Designing a minibinder against nucleoside 2-deoxyribosyltransferase

The target is nucleoside 2-deoxyribosyltransferase from the Burkholderia cepacia complex, or possibly one domain of it. The site of interest spans a helical surface, neighbouring strands and nearby loops.

Target sequence: MVDIGKVLVVYFAGGMKTGWPARVREAVPGVIYIDPSESKLTDEKAYTAYDLAGVEAANVVFGFMEKTNPGGSGLAVEFGWGARAGKTLMLVEEQGYPQQRYFGMVRALAHAHYEGEAGFEKAIEDLRFMRDHGIDVFRARIARSEAV

The starting binder is a helical protein of 90 residues: SFLDEAVKDQREFMKEVIKVADDEEKFQEVLGEQLEKVLKKGNPQALELFVRIRSKLVAMTPEERKEFARRVLSMSDEELKKFIKEVLSQ

Predicted starting complex, target first:
């Protein structure tokens, strides 16, 4: 395990009813995770400021659209903010949520896109890769893949 | 209060920054350690303050980081509280 001295910081975006953040934490230790659901803020201005500060503190935004998620506007805002702030954006989508066809811009902003359970496992492998080898190495690898 | 804790926290943070200002890898480690500390507190204002202070520090040269840290450490409690409020209002 190479110690590069850079800290991987991951912001969790999306609905969290299925417990996927715990699965990521367990599978990829040695990472600083920002989970916006840990705040108890109810005021819209307060939780927006908190969430966007969390996105800015992260290197990676790990987004997850659950099949049963009735919305996703928060994730979309966080992806737009993260894209503008130069963050690496990962999007895992479960298939079949009714509004899925409207997330084209979110998918287009994502540097890496993953579908279903197999996709989630791949996203975990890629996050582990970024922890071990660096975000820049990962970004270069996926850029080369897309150019082929 | 948030401001009372923030004053103490910022002083401790700046002491670490001075120690490592000339070593980029150690500086990044200090930033990561501070972020973990802030996240454990779960306070949105503390996280926002960290993000804004980090943004300033990463844009600086090592000499500028030392000067910034010395300036913060030289402030009275009241001066530093005012500075923190100004940072959060930017």
């Amino acid at each position: 395990m190479v110690d590069i001295g850079k800290v991987l910081v991951v912001y969790f975006a999306g609905g969290m009813k299925t417990g996927w953040p715990a699965r990521v934490r367990e599978a990829v230790p040695g990472v600083i995770y920002i989970d916006p659901s840990e705040s108890k803020l109810t005021d819209e201005k307060a939780y927006t400021a908190y969430d966007l500060a969390g996105v800015e503190a992260a290197n990676v935004v790990f987004g997850f659209m659950e099949k049963t998620n009735p919305g996703g506007s928060g994730l979309a805002v966080e992806f737009g903010w993260g894209a503008r702030a130069g963050k690496t954006l990962m999007l895992v989508e479960e298939q079949g949520y009714p509004q899925q066809r409207y997330f084209g811009m979110v998918r287009a902003l994502a540097h890496a896109h993953y579908e279903g359970e197999a996709g989630f496992e791949k996203a975990i492998e890629d996050l582990r890769f970024m922890r071990d080898h660096g975000i820049d190495v990962f970004r270069a690898r996926i850029a080369r893949s897309e150019a082929v | 209060s948030f401001l009372d804790e923030a004053v103490k926290d910022q002083r401790e943070f700046m002491k670490e920054v001075i120690k490592v200002a000339d070593d980029e890898e150690k500086f990044q480690e200090v930033l990561g350690e501070q972020l973990e500390k802030v996240l454990k507190k779960g306070n949105p204002q503390a996280l926002e303050l960290f993000v804004r202070i980090r943004s300033k520090l990463v844009a600086m040269t090592p000499e500028e980081r030392k000067e910034f840290a010395r300036r913060v450490l030289s402030m009275s409690d009241e001066e530093l509280k005012k500075f923190i409020k100004e940072v959060l209002s930017q």

On the target, the helical part of the site consists of Ala46, Ala49, Tyr50, Ala53, Gly54, Glu56 and Ala57. The strands supply Val9, Ile32, Tyr33 and Ile34, and the loops add Ile4, Gly5, Lys6, Leu41 and Lys87.

All structures here, and all verdicts on whether an edit helps, hurts or leaves binding alone, are computed rather than measured. Each design makes one edit to the best binder so far, called the reference. At first that is the starting binder, which cannot be placed on the target with confidence.

The first design changes Leu47 to Asn, in the binder's third helix, and scores below the reference. Neither version has a trustworthy pose, so contacts cannot explain the result. Replacing a hydrophobic side chain with a polar amide may remove useful packing surface.

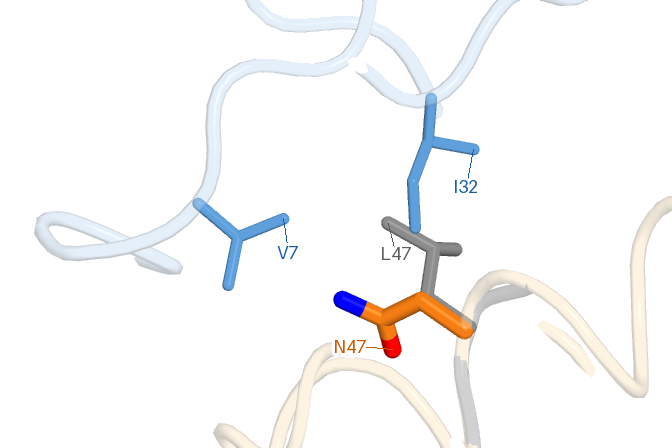
Leu47 to Asn near target Val7 and Ile32, with the old binder laid onto the new pose, the old side chain gray, the new one orange and target residues blue. Only one of the repeated predictions is pictured each time, with dashes for its possible hydrogen bonds; the text follows the consensus of the predictions, so the two can differ.

Changing Leu47 to Tyr also has a negative predicted effect. Tyrosine offers plenty of nonpolar surface, but as a flat ring with a polar tip, and the binder's placement remains uncertain.

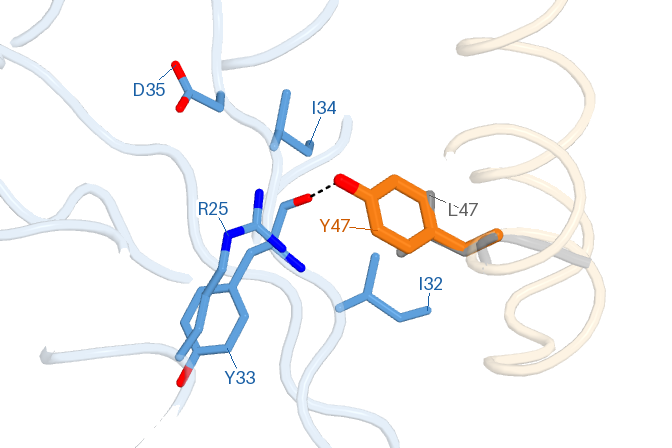
Leu47 to Tyr near target Arg25, Ile32, Tyr33, Ile34 and Asp35, with the old binder laid onto the new pose.

With Leu47 to Phe, the design is expected to be a weaker binder, again without a reliable pose. Phenylalanine lacks tyrosine's hydroxyl, so polarity alone cannot account for all three results. Leucine's size and branched shape may matter, and it stays.

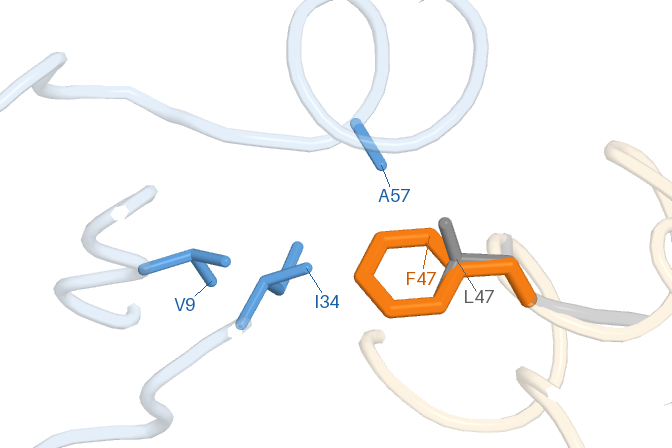
Leu47 to Phe near target Val9, Ile34 and Ala57, with the old binder superimposed on the new pose.

One turn along the same helix, Val51 to Trp is predicted to destabilize the complex. The large indole could be hard to fit where a compact valine sat, though neither structure is certain enough to show this.

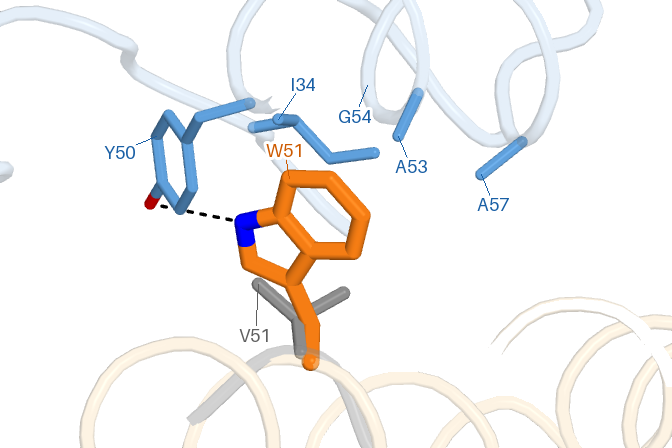
Val51 to Trp among target Ile34, Tyr50, Ala53, Gly54 and Ala57, with the old binder laid onto the new pose.

In the binder's second helix, Glu29 to Asn scores about level with the reference. Shortening this side chain and removing its charge leaves the pose unresolved, so the starting binder remains the reference.

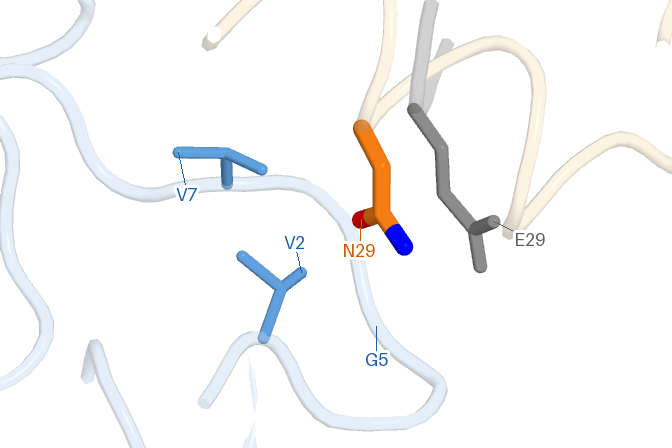
Glu29 to Asn, shown with target Val2, Gly5 and Val7.

Val58 to Glu, in the third helix, is expected to give a far stronger binder. Where the valine version had no dependable placement, this one settles on the target, with Glu58 forming a salt bridge to target Lys6. A carboxylate can pair with lysine's positive charge as valine cannot, which plausibly helps select one orientation. This design becomes the reference.

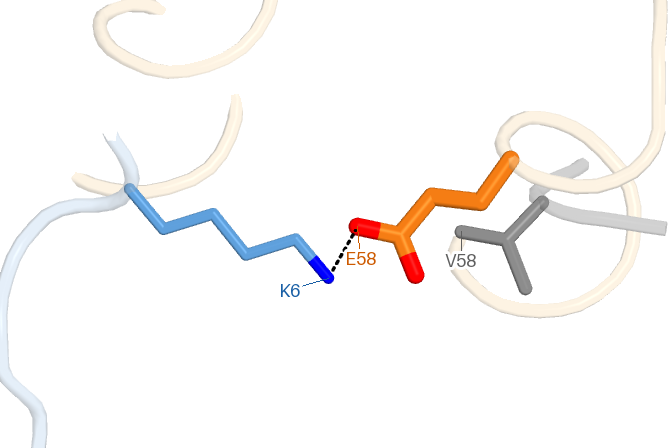
Val58 to Glu, shown with target Lys6.

The design with Arg54 to Tyr scores far below the new reference. From the third helix, Arg54 hydrogen bonds to the backbone of target Glu56 and Ala57 and rests against Ala57, despite the positive charge of target Lys87 nearby. With tyrosine the pose becomes uncertain. A rigid ring with a hydroxyl probably cannot match arginine's reach and hydrogen bond donors.

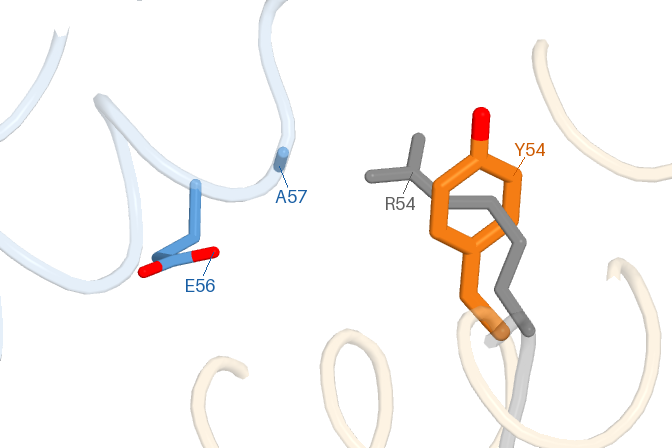
Arg54 to Tyr beside target Glu56 and Ala57.

At the start of the third helix, Pro44 to Leu has a roughly neutral predicted effect. Proline lies against target Leu41 and Tyr50, while leucine meets Ala49 and Tyr50. This looks like an even trade of nonpolar contacts, and the reference keeps proline.

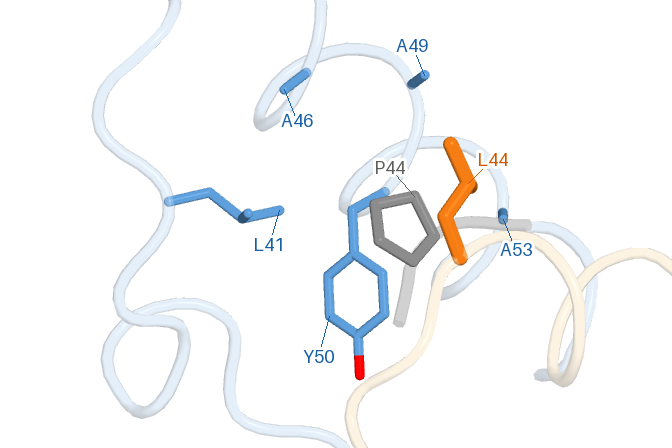
Pro44 to Leu with target Leu41, Ala46, Ala49, Tyr50 and Ala53.

Gly32 to Tyr, in the second helix, is predicted to destabilize the complex greatly. Glycine only grazes target Ile32, and tyrosine gains packing against target Val7. Elsewhere, however, binder Gln28 loses its contact with target Lys6, and binder Arg54 no longer rests on target Ala57. The ring may wedge the surfaces apart, costing more than its own contact earns.

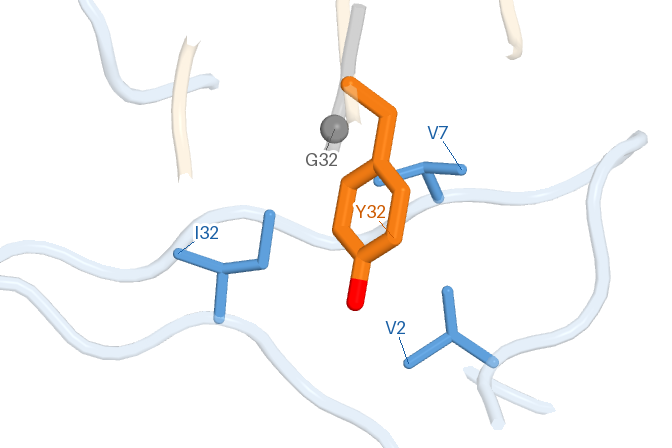
Gly32 to Tyr near target Val2, Val7 and Ile32.

For Glu24 to Trp, earlier in that helix, the predicted effect is positive. Glutamate has no consistent partner on the target, whereas tryptophan lies against target Met1. Its broad ring likely extends the interface onto the target's N-terminal segment. The reference now carries Trp24 along with Glu58.

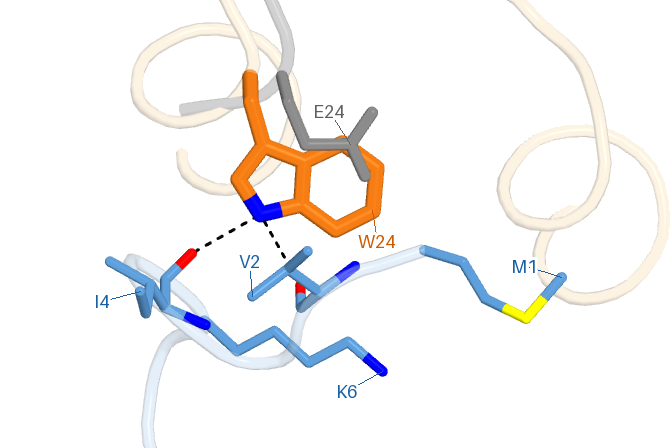
Glu24 to Trp with target Met1, Val2, Ile4 and Lys6.

Val51 to Asp is expected to make a far weaker binder. In the reference, valine sits against target Glu56 and Ala57, and with aspartate there is no longer a credible pose. The edit would put a negative charge beside Glu56 and shield it from water, both probably costly. Together with the tryptophan result, this suggests a need for something compact and nonpolar.

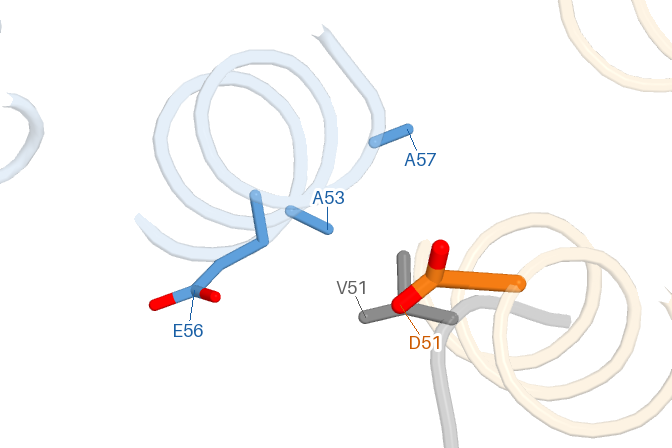
Val51 to Asp beside target Ala53, Glu56 and Ala57.

In the loop between the binder's second and third helices, Gly42 to Met leaves predicted binding about unchanged. Glycine brushes target Leu41 and Tyr50, while methionine reaches target Glu38 and Ser39. A flexible hydrophobic chain may gain little from such polar partners, and the edit is not kept.

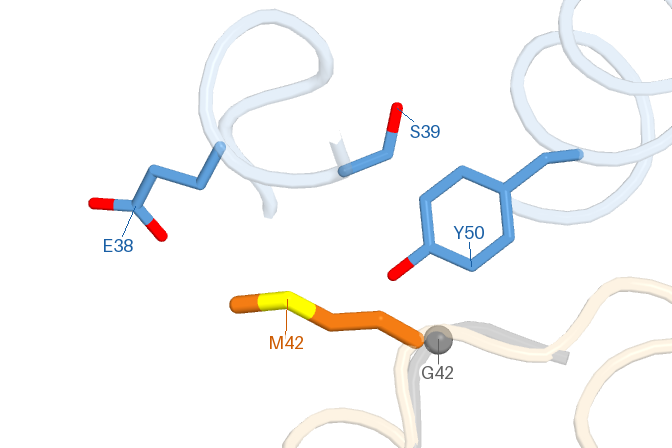
Gly42 to Met with target Glu38, Ser39 and Tyr50.

Changing Glu58 to Trp has a strongly negative predicted effect, and the binder loses its defined placement. The contacts do not explain this well, because Glu58 has no steady partner in the model of the current reference. Still, both valine and tryptophan fare much worse than glutamate, which suggests that its charge matters even when the salt bridge to target Lys6 is not consistently seen.

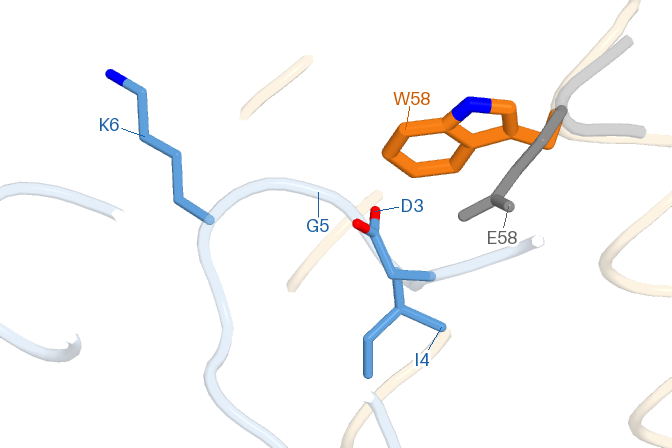
Glu58 to Trp near target Asp3, Ile4, Gly5 and Lys6.

With Arg54 to Met, the design scores far below the reference and cannot be positioned reliably. Methionine is long and flexible and avoids any repulsion from target Lys87, but its side chain cannot donate hydrogen bonds to the backbone of target Glu56 and Ala57. As with tyrosine, losing arginine's bonds is the likely cause.

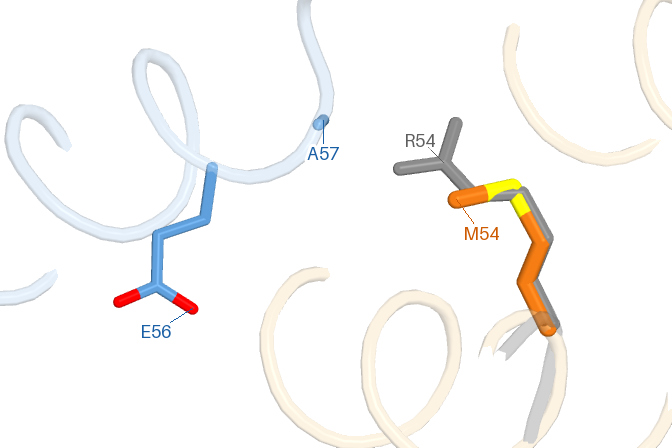
Arg54 to Met beside target Glu56 and Ala57, with the variant laid onto the earlier design's pose.

Pro44 to Arg is predicted to destabilize the complex severely. Proline in this reference touches target Leu41, Ala49 and Tyr50, and arginine keeps Ala49 and Tyr50. Leucine had those same partners without penalty, so losing Leu41 is an unconvincing explanation. More likely, a charged group is unwelcome on this largely nonpolar patch.

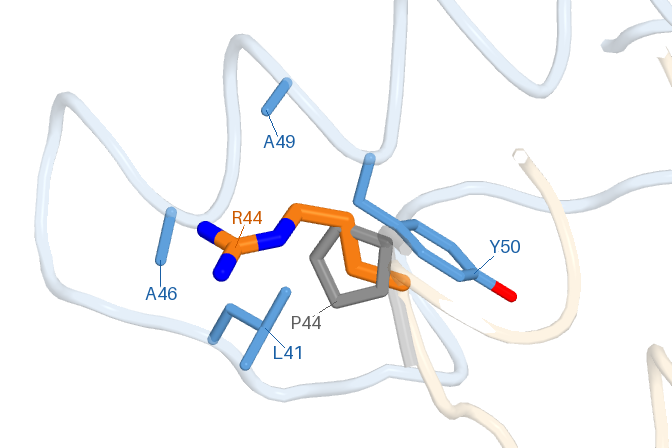
Pro44 to Arg with target Leu41, Ala46, Ala49 and Tyr50.

The design with Glu48 to Lys, in the third helix, scores above the reference. Both side chains only skim target Ala53, so direct contacts do not account for the gain. One possibility is that the reversed charge sits better with acidic target residues such as Glu56 at longer range. Lys48 joins Trp24 and Glu58 in the reference.

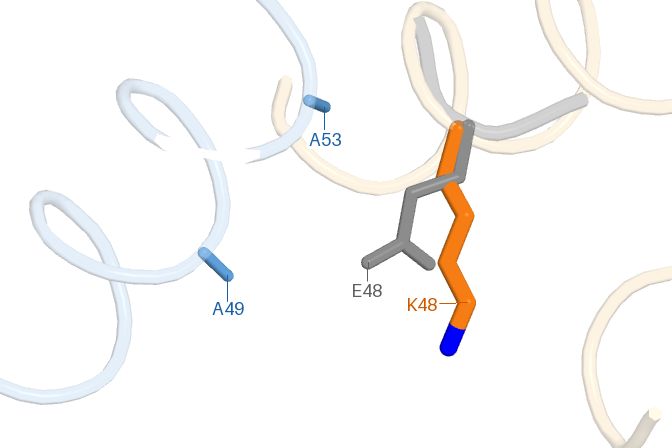
Glu48 to Lys near target Ala49 and Ala53.

Leu35 to Tyr, in the second helix, is expected to give a much weaker binder. Leucine nestles against Val9 and Ile32 on the target's strands. With tyrosine the binder adopts a different pose, in which the ring makes only glancing contact with target Asp35 and Glu38. The larger, more polar side chain apparently does not fit leucine's hydrophobic seat.

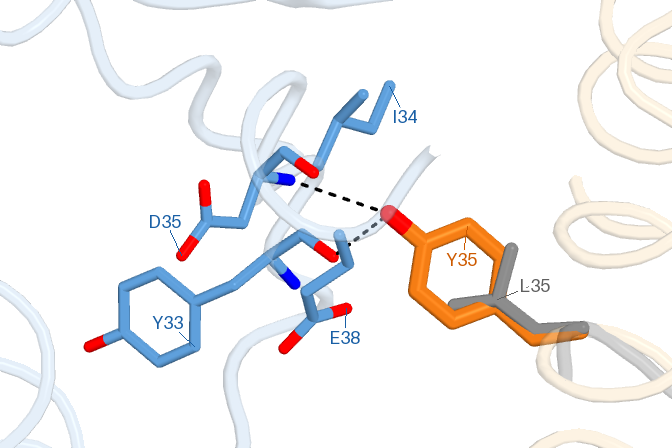
Leu35 to Tyr near target Tyr33, Ile34, Asp35 and Glu38, with the old binder laid onto the new pose.

Back in the binder's loop, Asn43 to Asp makes little predicted difference. These similarly shaped residues both have only marginal contact with target Tyr50, so the added charge probably stays exposed to water. The reference keeps asparagine.

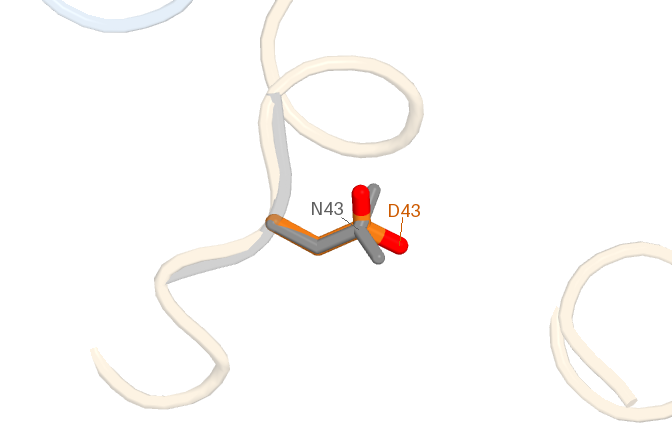
Asn43 to Asp, with no target residue close enough to be drawn.

Gly32 to Phe scores far below the reference. In place of glycine's faint contact with target Ile32, the ring presses against target Val7 and Ile32, but binder Trp24 loses the hydrogen bond it makes in the reference to the backbone of target Ile4. Both aromatic edits here add local packing while disrupting contacts elsewhere, which points to bulk as the problem.

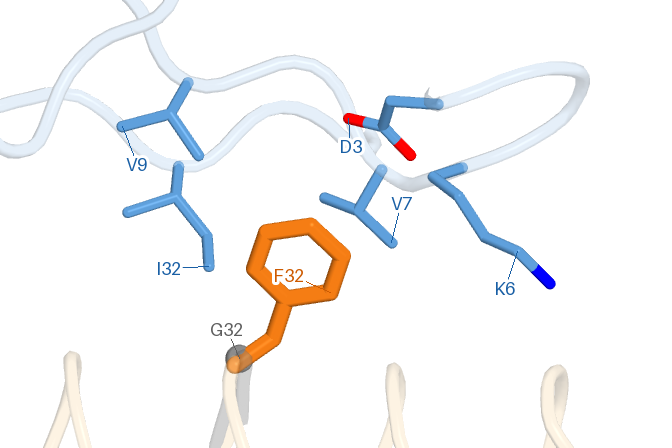
Gly32 to Phe with target Asp3, Lys6, Val7, Val9 and Ile32.

The best design overall combines Glu24 to Trp, Glu48 to Lys and Val58 to Glu. It has a confidently modelled interface and is expected to be a far stronger binder than the start.

Final sequence: SFLDEAVKDQREFMKEVIKVADDWEKFQEVLGEQLEKVLKKGNPQALKLFVRIRSKLEAMTPEERKEFARRVLSMSDEELKKFIKEVLSQ

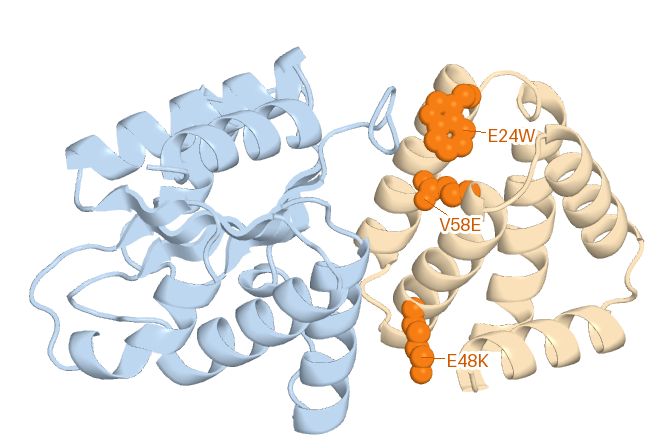
The whole final complex, with the target pale blue, the binder pale orange and the side chains that differ from the start as orange spheres.

For this target, the predictions favor a pair of binder helices that combine nonpolar packing with specific polar anchors. On the third helix, those anchors are Glu58, which pairs with target Lys6 in the final model, and Arg54, which hydrogen bonds to the backbone of target Glu56 and Ala57. The packing positions on that helix suit nonpolar side chains of modest size: proline or leucine at 44 against target Ala49 and Tyr50, Leu47 against target Tyr50 and Ala53, and Val51 against target Glu56 and Ala57. Lysine is preferred to glutamate at 48, despite little direct contact.

On the second helix, the predictions favor Leu35 against target Val9 and Ile32, glycine at 32 where space seems tight, and Trp24, which in the final model bonds to the backbone of target Ile4 and lies against Lys6. Binder Gln28 also meets target Gly5 and Lys6, Glu36 meets target Ile32, and Leu39 meets target Ile34, though no edit tests those binder positions.

The edits to avoid, by the same predictions, are aromatic rings at binder positions 32, 35, 47 and 51, arginine at 44, asparagine at 47, aspartate at 51, and replacements that give up the hydrogen bonds of Arg54 or the charge of Glu58.